Replacements in an antibody Fv against a bacterial nuclease domain

The surface covered by the binder was a patch of strands and adjoining loops on a bacterial Phage-Barnase-EndoU-ColicinE5/D-RelE like nuclease 2 domain-containing protein. It mixed nonpolar side chains with arginines and lysine, and included much of the target's C-terminal stretch.

Target sequence: MDTVISVDGVPIRLTEERWFHIVENLDDMAGHYDDVLETVADPDLVLPGYRGSLIAVRNYGRKRYLFAIYRQVSCDDGFVITAYFDSKINRKRAIWKKT

Starting Fv: VH: EVQLVQSGAEVKKPGASVKVSCKASGYSFDGYYMYWVRQAPGQGLEWIGEISSSDNETNFNEKFKSRATLTVDTSTSTAYLELSSLRSEDTAVYYCARPHPPSYWGQGTLVTVSS VL: DIQMTQSPSSLSASVGDRVTITCKASQNIIDYLAWFQQKPGKAPKGLIRSADELESGVPSRFSGSGSGTDFTLTISSLQPEDFATYYCQQYYSNTDTFGQGTKVEIK

The two are predicted to dock like this:
Amino acid sequence: MDTVISVDGVPIRLTEERWFHIVENLDDMAGHYDDVLETVADPDLVLPGYRGSLIAVRNYGRKRYLFAIYRQVSCDDGFVITAYFDSKINRKRAIWKKT
Amino acid sequence: EVQLVQSGAEVKKPGASVKVSCKASGYSFDGYYMYWVRQAPGQGLEWIGEISSSDNETNFNEKFKSRATLTVDTSTSTAYLELSSLRSEDTAVYYCARPHPPSYWGQGTLVTVSS
Amino acid sequence: DIQMTQSPSSLSASVGDRVTITCKASQNIIDYLAWFQQKPGKAPKGLIRSADELESGVPSRFSGSGSGTDFTLTISSLQPEDFATYYCQQYYSNTDTFGQGTKVEIK
């Protein structure tokens, strides 16, 4: 289990259980464990998500955007829910954008 | 603790402009959007627009797009709303807020437009 | 634009009553709905985000429910300090819209 700090300064855990869930359901995520952590820690964009979640988005080039969906449980704890690649950003409203 | 502190009340004549400031503290200002809302006396909340502190990207309510200018000064962690060609119907309390949703609000700035 | 319609426009209730306010969106907004409380002369205060997630420090007598187009704010036992105007707001689209407000008056 590894932890990174979100744009809000909240520690976000990527648990082994969540990682196995991601790669079991999304074949193209295998090998991208560190990319998920990097996306939460250093996103290009943070969007509001479903059910109070947050979506960190990072551009990995060649029309590949990594979406890391996470939840902040408190100012001191959060966790990754899931992650996936997509070629498009269906932007709702940005909370935060990289300078 | 997140705080948004706005400039003081303004009295303006029709046709003038007003510039309201919103100084942020208690978080890293760079990267976050700043939201602007107004409320006319006895009326509901009306969204004006928002600005990114990272690259000055703006989104506006079309009603205000031609008369409203949003800016930021990252060196002072301050956002600004300028509204030009003022009319009496622009009399309102103007709020800044950090979206989405706007959980942190400034105290409001009353702008009165009268001849 | 997405229109947000609140009902009722106002209500009178006694301390201890259960109060229900509804908000209807003109199109599906999933759960991208927030509720705010505003007292005279004050800025709005966030109560609920994501339709049913209480903001920090909000008393548990406040609750939200709904998804899609129909949303409800409930105050389970009205207190004297709950005299205020309540707004819903969608943050699903690129342009935000607020409901017109519901004024809660205590008898």

Residues are numbered sequentially along each chain, not by an antibody scheme. At the start, the heavy chain lay along the target from Arg91 to Thr99 and also reached Val7 and Asp8. The light chain covered target Pro48 to Gly52, along with Arg71 and Arg93. Every structure and outcome came from computational prediction, with nothing measured at the bench. Each round was built on and compared with the reference, the best design up to that point.

Round 1. The first replacement put tryptophan in place of heavy His100, a CDR-H3 residue that had rested against target Arg93 and Ile95. It was predicted to be helpful and became the reference. The indole kept Ile95, left Arg93 and reached target Pro48 and Leu54. Nearby, heavy Tyr35 gained a hydrogen bond to target Arg93, while heavy Tyr32 lost touch with target Ile95. The larger, more hydrophobic ring probably suited this nonpolar patch better than histidine did.

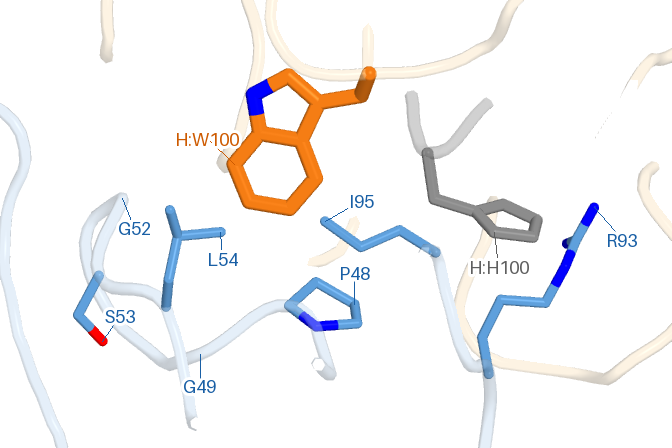
Tryptophan in place of heavy His100 near target Pro48, Leu54, Arg93 and Ile95, with the old side chain gray, the new one orange and target residues blue. Throughout, dashed lines are the polar contacts of just the one model drawn; the description keeps to bonds found in a majority of the models.

Round 2. Aspartate went in place of light Glu53 in CDR-L2, which had touched target Arg51 and formed a salt bridge with Arg71. This was predicted to be harmless, and the reference stood. The shorter acid kept the salt bridge but lost Arg51, suggesting that this contact contributed little.

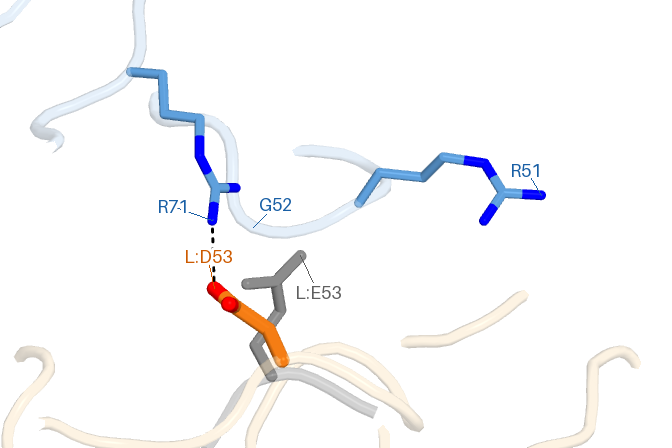
Aspartate in place of light Glu53, with target Arg51, Gly52 and Arg71.

Round 3. Threonine was tried in place of heavy Ser54, which lay in CDR-H2 against target Lys97 and Thr99. The effect was computed to be neutral, and serine stayed. Threonine held both contacts and made a hydrogen bond to the Lys97 backbone, as serine had in the starting design. Its extra methyl group apparently fitted without adding much.

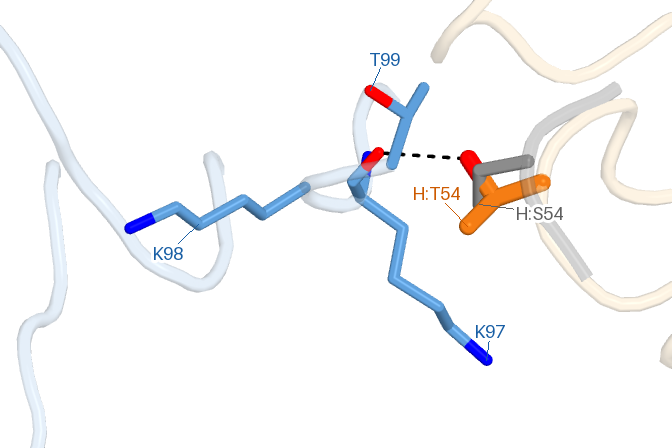
Threonine in place of heavy Ser54, beside target Lys97, Lys98 and Thr99.

Round 4. This round put tyrosine in place of heavy Ser52, a CDR-H2 residue that had only grazed target Lys97. It was computed to be strongly unfavorable and was dropped. The variant could not be placed reliably on the target, so its contacts were unknown. A bulky ring may have crowded the place where this loop met Lys97.

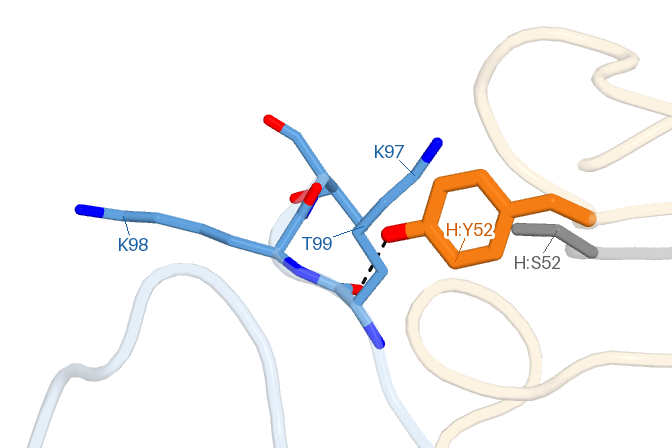
Tyrosine in place of heavy Ser52, with target Lys97, Lys98 and Thr99.

Round 5. Arginine went in place of light Tyr92 in CDR-L3, which had made no consistent contact with the target. The replacement was predicted to be very harmful, and tyrosine stayed. Arginine found no lasting partner either, so the contacts did not explain the result. The tyrosine may have supported its own loop, or added positive charge may have been unwelcome near this basic surface.

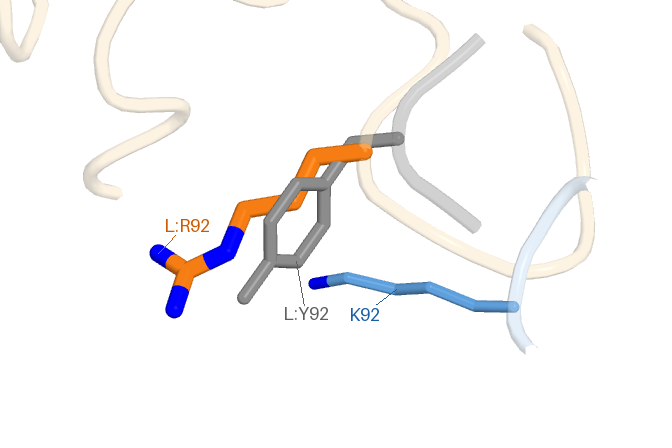
Arginine in place of light Tyr92, with target Lys92.

Round 6. Isoleucine was put in place of heavy Tyr32, whose side chain extended from CDR-H1 to hydrogen-bond with target Asp8 and lean on Trp96. The result was computed to be strongly unfavorable, leaving the reference unchanged. No dependable arrangement of the complex emerged. Isoleucine has neither a hydroxyl nor a flat ring, so it probably could not reproduce either interaction.

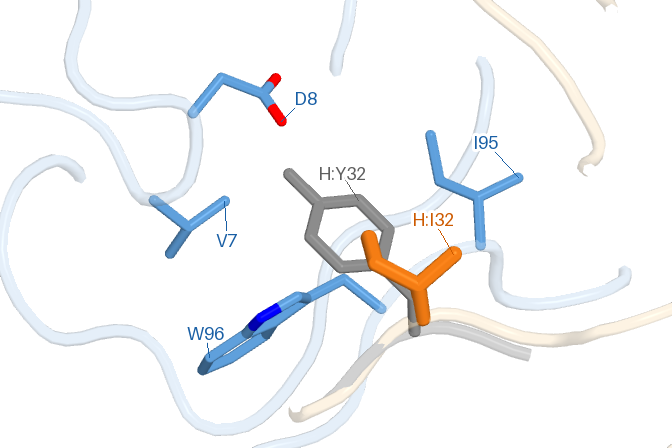
Isoleucine in place of heavy Tyr32, with target Val7, Asp8, Ile95 and Trp96.

Round 7. Next came leucine in place of heavy Tyr33, a CDR-H1 residue lying across target Ala94, Ile95 and Lys97. It was predicted to be harmful and was not kept. Leucine touched Ile95 and made a main-chain hydrogen bond with it, but no longer covered Ala94 or Lys97. The longer, flatter tyrosine seemed better shaped to span this stretch.

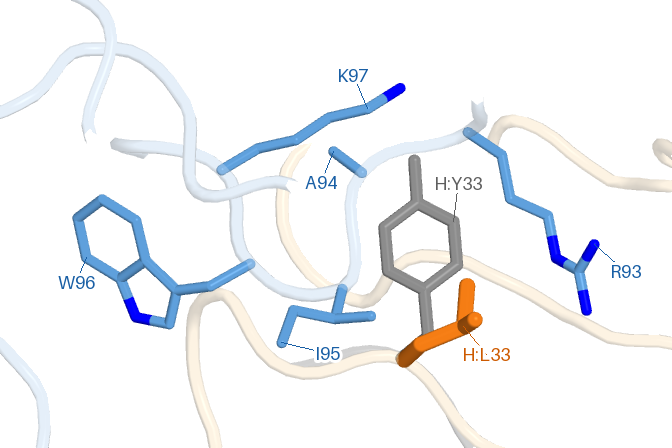
Leucine in place of heavy Tyr33, along target Arg93 to Lys97.

Round 8. Serine went in place of heavy Gly31 in CDR-H1, whose backbone had been hydrogen-bonded to that of target Lys97. This was predicted to be very harmful, and glycine remained. The binder's position on the target became uncertain. Glycine may have allowed a close approach or a backbone conformation that was costly for a residue with a side chain.

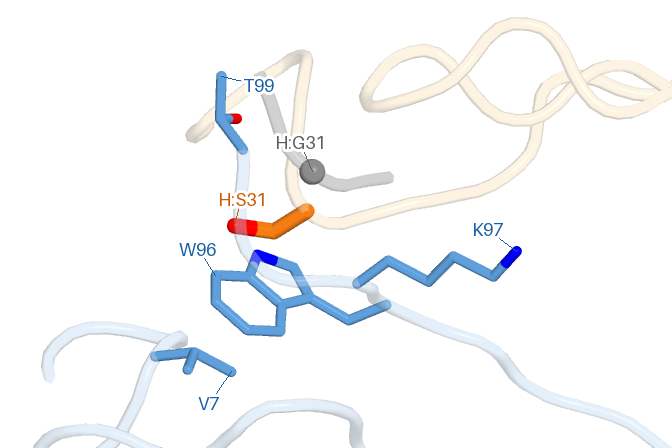
Serine in place of heavy Gly31, laid onto the earlier design's pose, with target Val7, Trp96, Lys97 and Thr99.

Round 9. Phenylalanine was tried in place of heavy Tyr35 in CDR-H1, which had both touched and hydrogen-bonded to target Arg93. The replacement was predicted to be harmless but was not adopted. The ring still met Arg93 without the hydrogen bond, and light Asp31 lost its contact with target Tyr50. The hydroxyl therefore appeared dispensable.

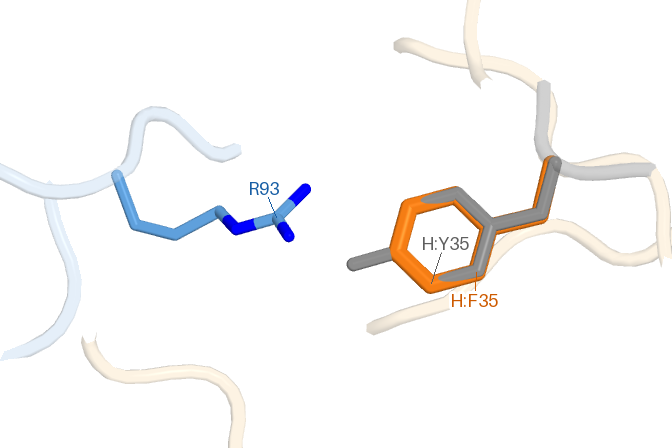
Phenylalanine in place of heavy Tyr35, with target Arg93.

Round 10. At the same contact with target Arg93, tryptophan went in place of heavy Tyr35. The outcome was computed to be neutral, so tyrosine stayed. The indole only brushed Arg93. Together with round 9, this suggested that the position accepted different aromatic rings and depended little on close contact with the arginine.

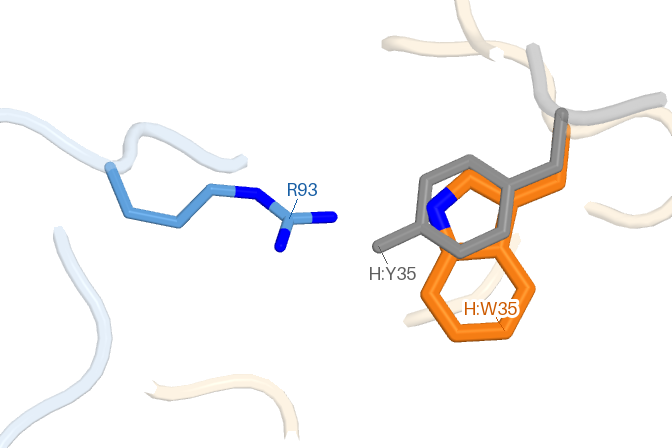
Tryptophan in place of heavy Tyr35, with target Arg93.

Round 11. Glycine was put in place of light Ser50, a CDR-L2 residue that had sat against target Arg51 and hydrogen-bonded to the Gly52 backbone. It was computed to be favorable and joined heavy Trp100 in the reference. Glycine made only faint contact with those residues, but light Asp31 now rested on target Arg51, and heavy Arg98 gained a salt bridge with target Asp8. Removing the side chain may have let both chains settle more comfortably, outweighing the lost hydrogen bond.

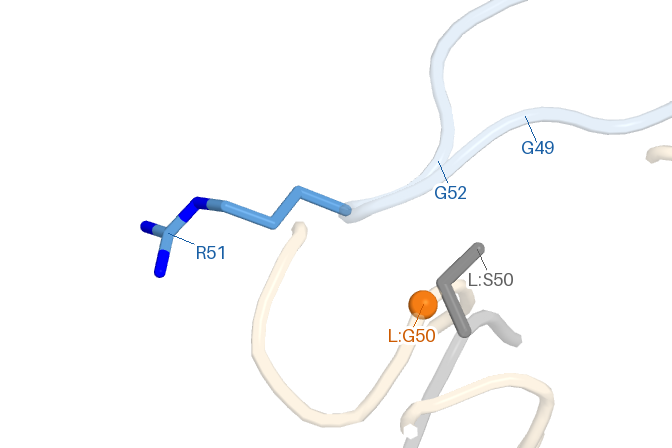
Glycine in place of light Ser50, near target Gly49, Arg51 and Gly52.

Round 12. Glycine went in place of light Ser93 in CDR-L3, whose backbone had hydrogen-bonded to target Arg93. This was predicted to be harmless, and the reference held. The bond persisted, as was reasonable for an interaction that did not use the side chain.

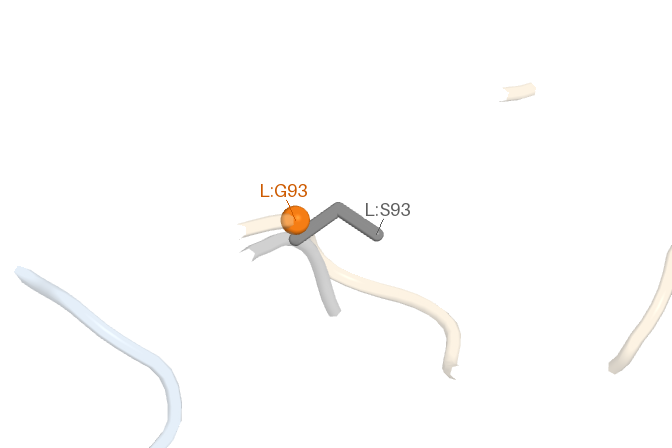
Glycine in place of light Ser93, with no target residue near enough to be drawn.

Round 13. Two replacements came together: tryptophan in place of heavy Tyr33 and proline in place of light Gly50. The tyrosine had covered target Ala94, Ile95 and Lys97, while the glycine had skimmed target Arg51 and Gly52. The pair was computed to be strongly unfavorable and was discarded. The modelled complex was too uncertain to read. The indole may have been too bulky, or proline may have distorted CDR-L2, but their effects could not be separated.

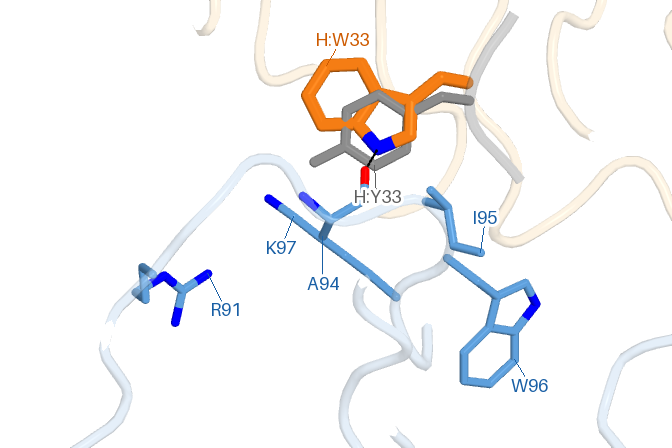
Tryptophan in place of heavy Tyr33, with target Arg91 and Ala94 to Lys97.

Round 14. Alanine went in place of heavy Asp30 in CDR-H1, and lysine in place of light Ile30 in CDR-L1. The aspartate had lain at the fringe of target Trp96 and Thr99, and the isoleucine against target Tyr50. Together they were predicted to be harmless, and neither was carried forward. Alanine stayed peripheral, while lysine kept the Tyr50 contact and added a hydrogen bond to it. The contacts gained by heavy Arg98 and light Asp31 in round 11 disappeared, so gains and losses may have cancelled.

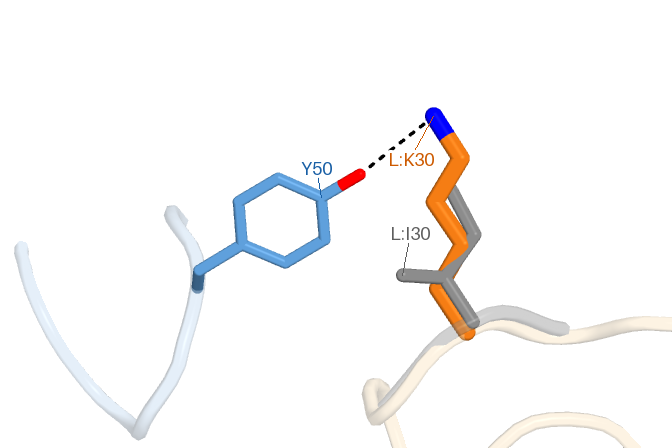
Lysine in place of light Ile30, beside target Tyr50.

Round 15. Aspartate was tried in place of heavy Gly31, the main-chain partner of target Lys97. It was predicted to be very harmful and was set aside. As with serine, no trustworthy placement was found. A similar result from a neutral and an acidic side chain pointed to space or backbone shape, more than charge, as the likely constraint.

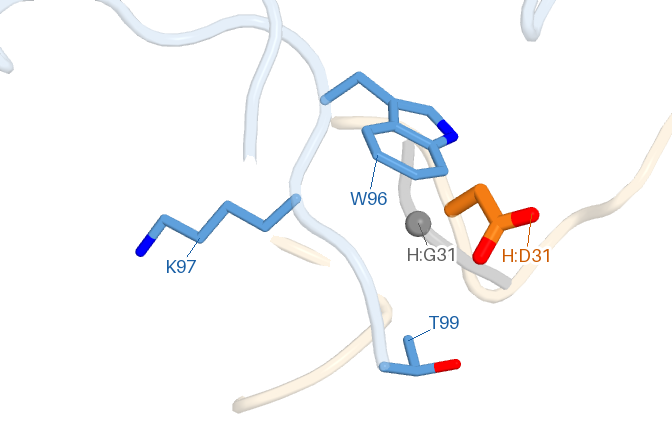
Aspartate in place of heavy Gly31, with target Trp96, Lys97 and Thr99.

Round 16. This round combined serine in place of heavy Gly31 with tyrosine in place of heavy Trp100. The glycine had bonded to the backbone of target Lys97, and the tryptophan had contacted target Pro48 and Ile95. The combination was computed to be strongly unfavorable, and the reference stood. Serine kept the backbone bond, added another to the Lys97 backbone and touched target Trp96. Tyrosine left Pro48, lay among target Val7, Asp8, Val46, Leu54, Ile95 and Trp96, and hydrogen-bonded to target Tyr70. These plentiful contacts did not explain the outcome. Given round 8, serine could have accounted for it alone, leaving the tyrosine's effect unknown.

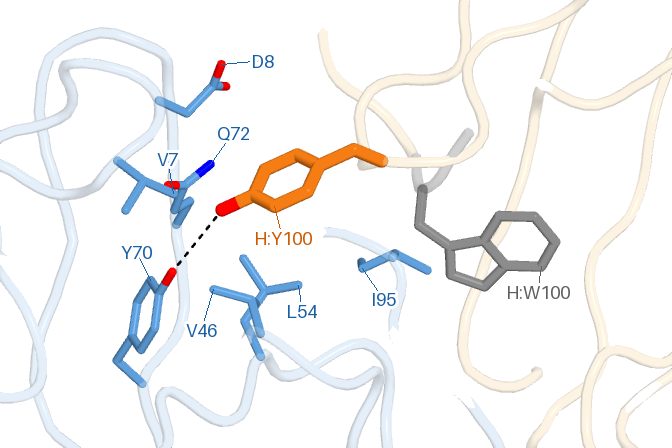
Tyrosine in place of heavy Trp100, among target Val7, Asp8, Val46, Leu54, Tyr70 and Ile95.

Round 17. Tyrosine went in place of light Glu53, and serine in place of light Asn94 in CDR-L3. The glutamate had lain against target Arg71 in a salt bridge, while the asparagine had only just reached target Lys92 and Arg93. The pair was predicted to be helpful, and both entered the reference. Tyrosine rested on Arg71 without the salt bridge, and serine made glancing contact with Arg93. An aromatic face can interact well with arginine's flat, charged group, which offered a plausible reason, although neither replacement was tested alone.

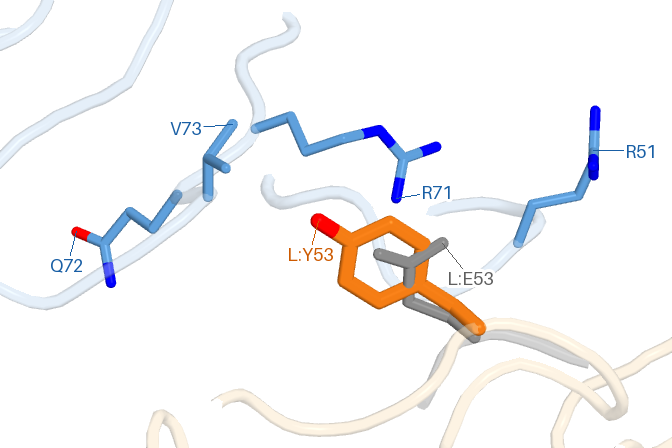
Tyrosine in place of light Glu53, with target Arg51, Arg71, Gln72 and Val73.

Round 18. Serine was put in place of light Asp96, which had formed a salt bridge from CDR-L3 to target Arg93. The effect was computed to be neutral, and aspartate stayed. Serine had no persistent target contact. The bridge seemed expendable, perhaps because heavy Glu50 also paired with that arginine.

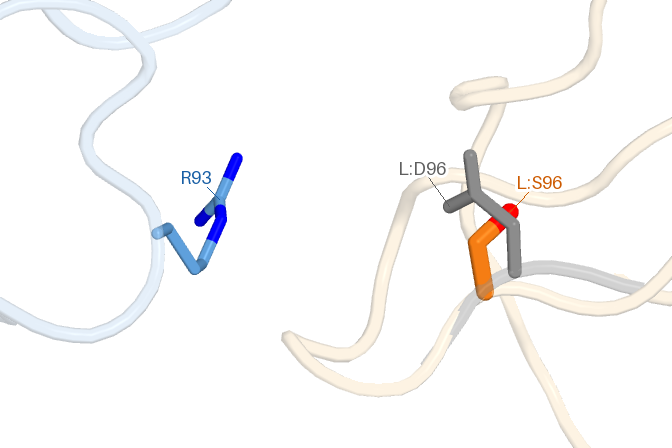
Serine in place of light Asp96, with target Arg93.

The best design was the reference from round 17, carrying heavy Trp100 and light Gly50, Tyr53 and Ser94. It was computed to be far more favorable than the start, and its interface was predicted with confidence.

Final Fv: VH: EVQLVQSGAEVKKPGASVKVSCKASGYSFDGYYMYWVRQAPGQGLEWIGEISSSDNETNFNEKFKSRATLTVDTSTSTAYLELSSLRSEDTAVYYCARPWPPSYWGQGTLVTVSS VL: DIQMTQSPSSLSASVGDRVTITCKASQNIIDYLAWFQQKPGKAPKGLIRGADYLESGVPSRFSGSGSGTDFTLTISSLQPEDFATYYCQQYYSSTDTFGQGTKVEIK

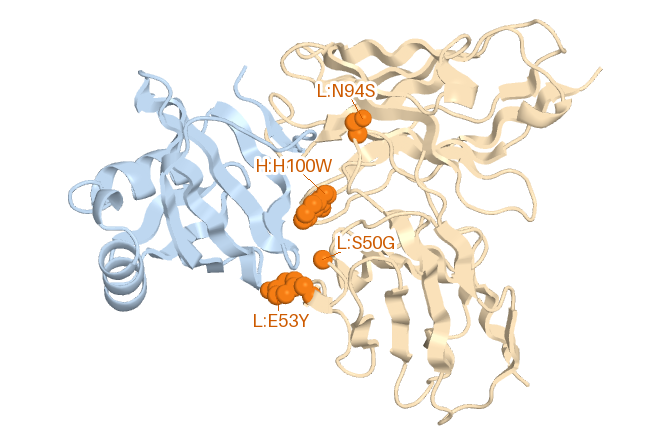
The whole final complex, with the target pale blue, the binder pale orange and side chains that differ from the start as orange spheres.

Against this target, the predictions favored a binder whose CDR-H1 followed the C-terminal stretch closely. That meant glycine at heavy 31 against the backbone of target Lys97, tyrosine at heavy 32 for target Asp8 and Trp96, and tyrosine at heavy 33 across target Ala94, Ile95 and Lys97. They also favored tryptophan at heavy 100 on the nonpolar patch of target Pro48, Leu54 and Ile95, and glycine at light 50 beside target Arg51 and Gly52. Tyrosine at light 53, facing target Arg71, was favored in company with serine at light 94.

Acidic residues met target Arg93 and Lys97 in the final model, but individual polar contacts to Arg93, from heavy Tyr35 or light Asp96, could be spared one at a time. The predictions argued against a side chain at heavy 31, aliphatic replacements for the tyrosines at heavy 32 and 33, a bulky ring at heavy 52, arginine at light 92, and tryptophan at heavy 33 combined with proline at light 50.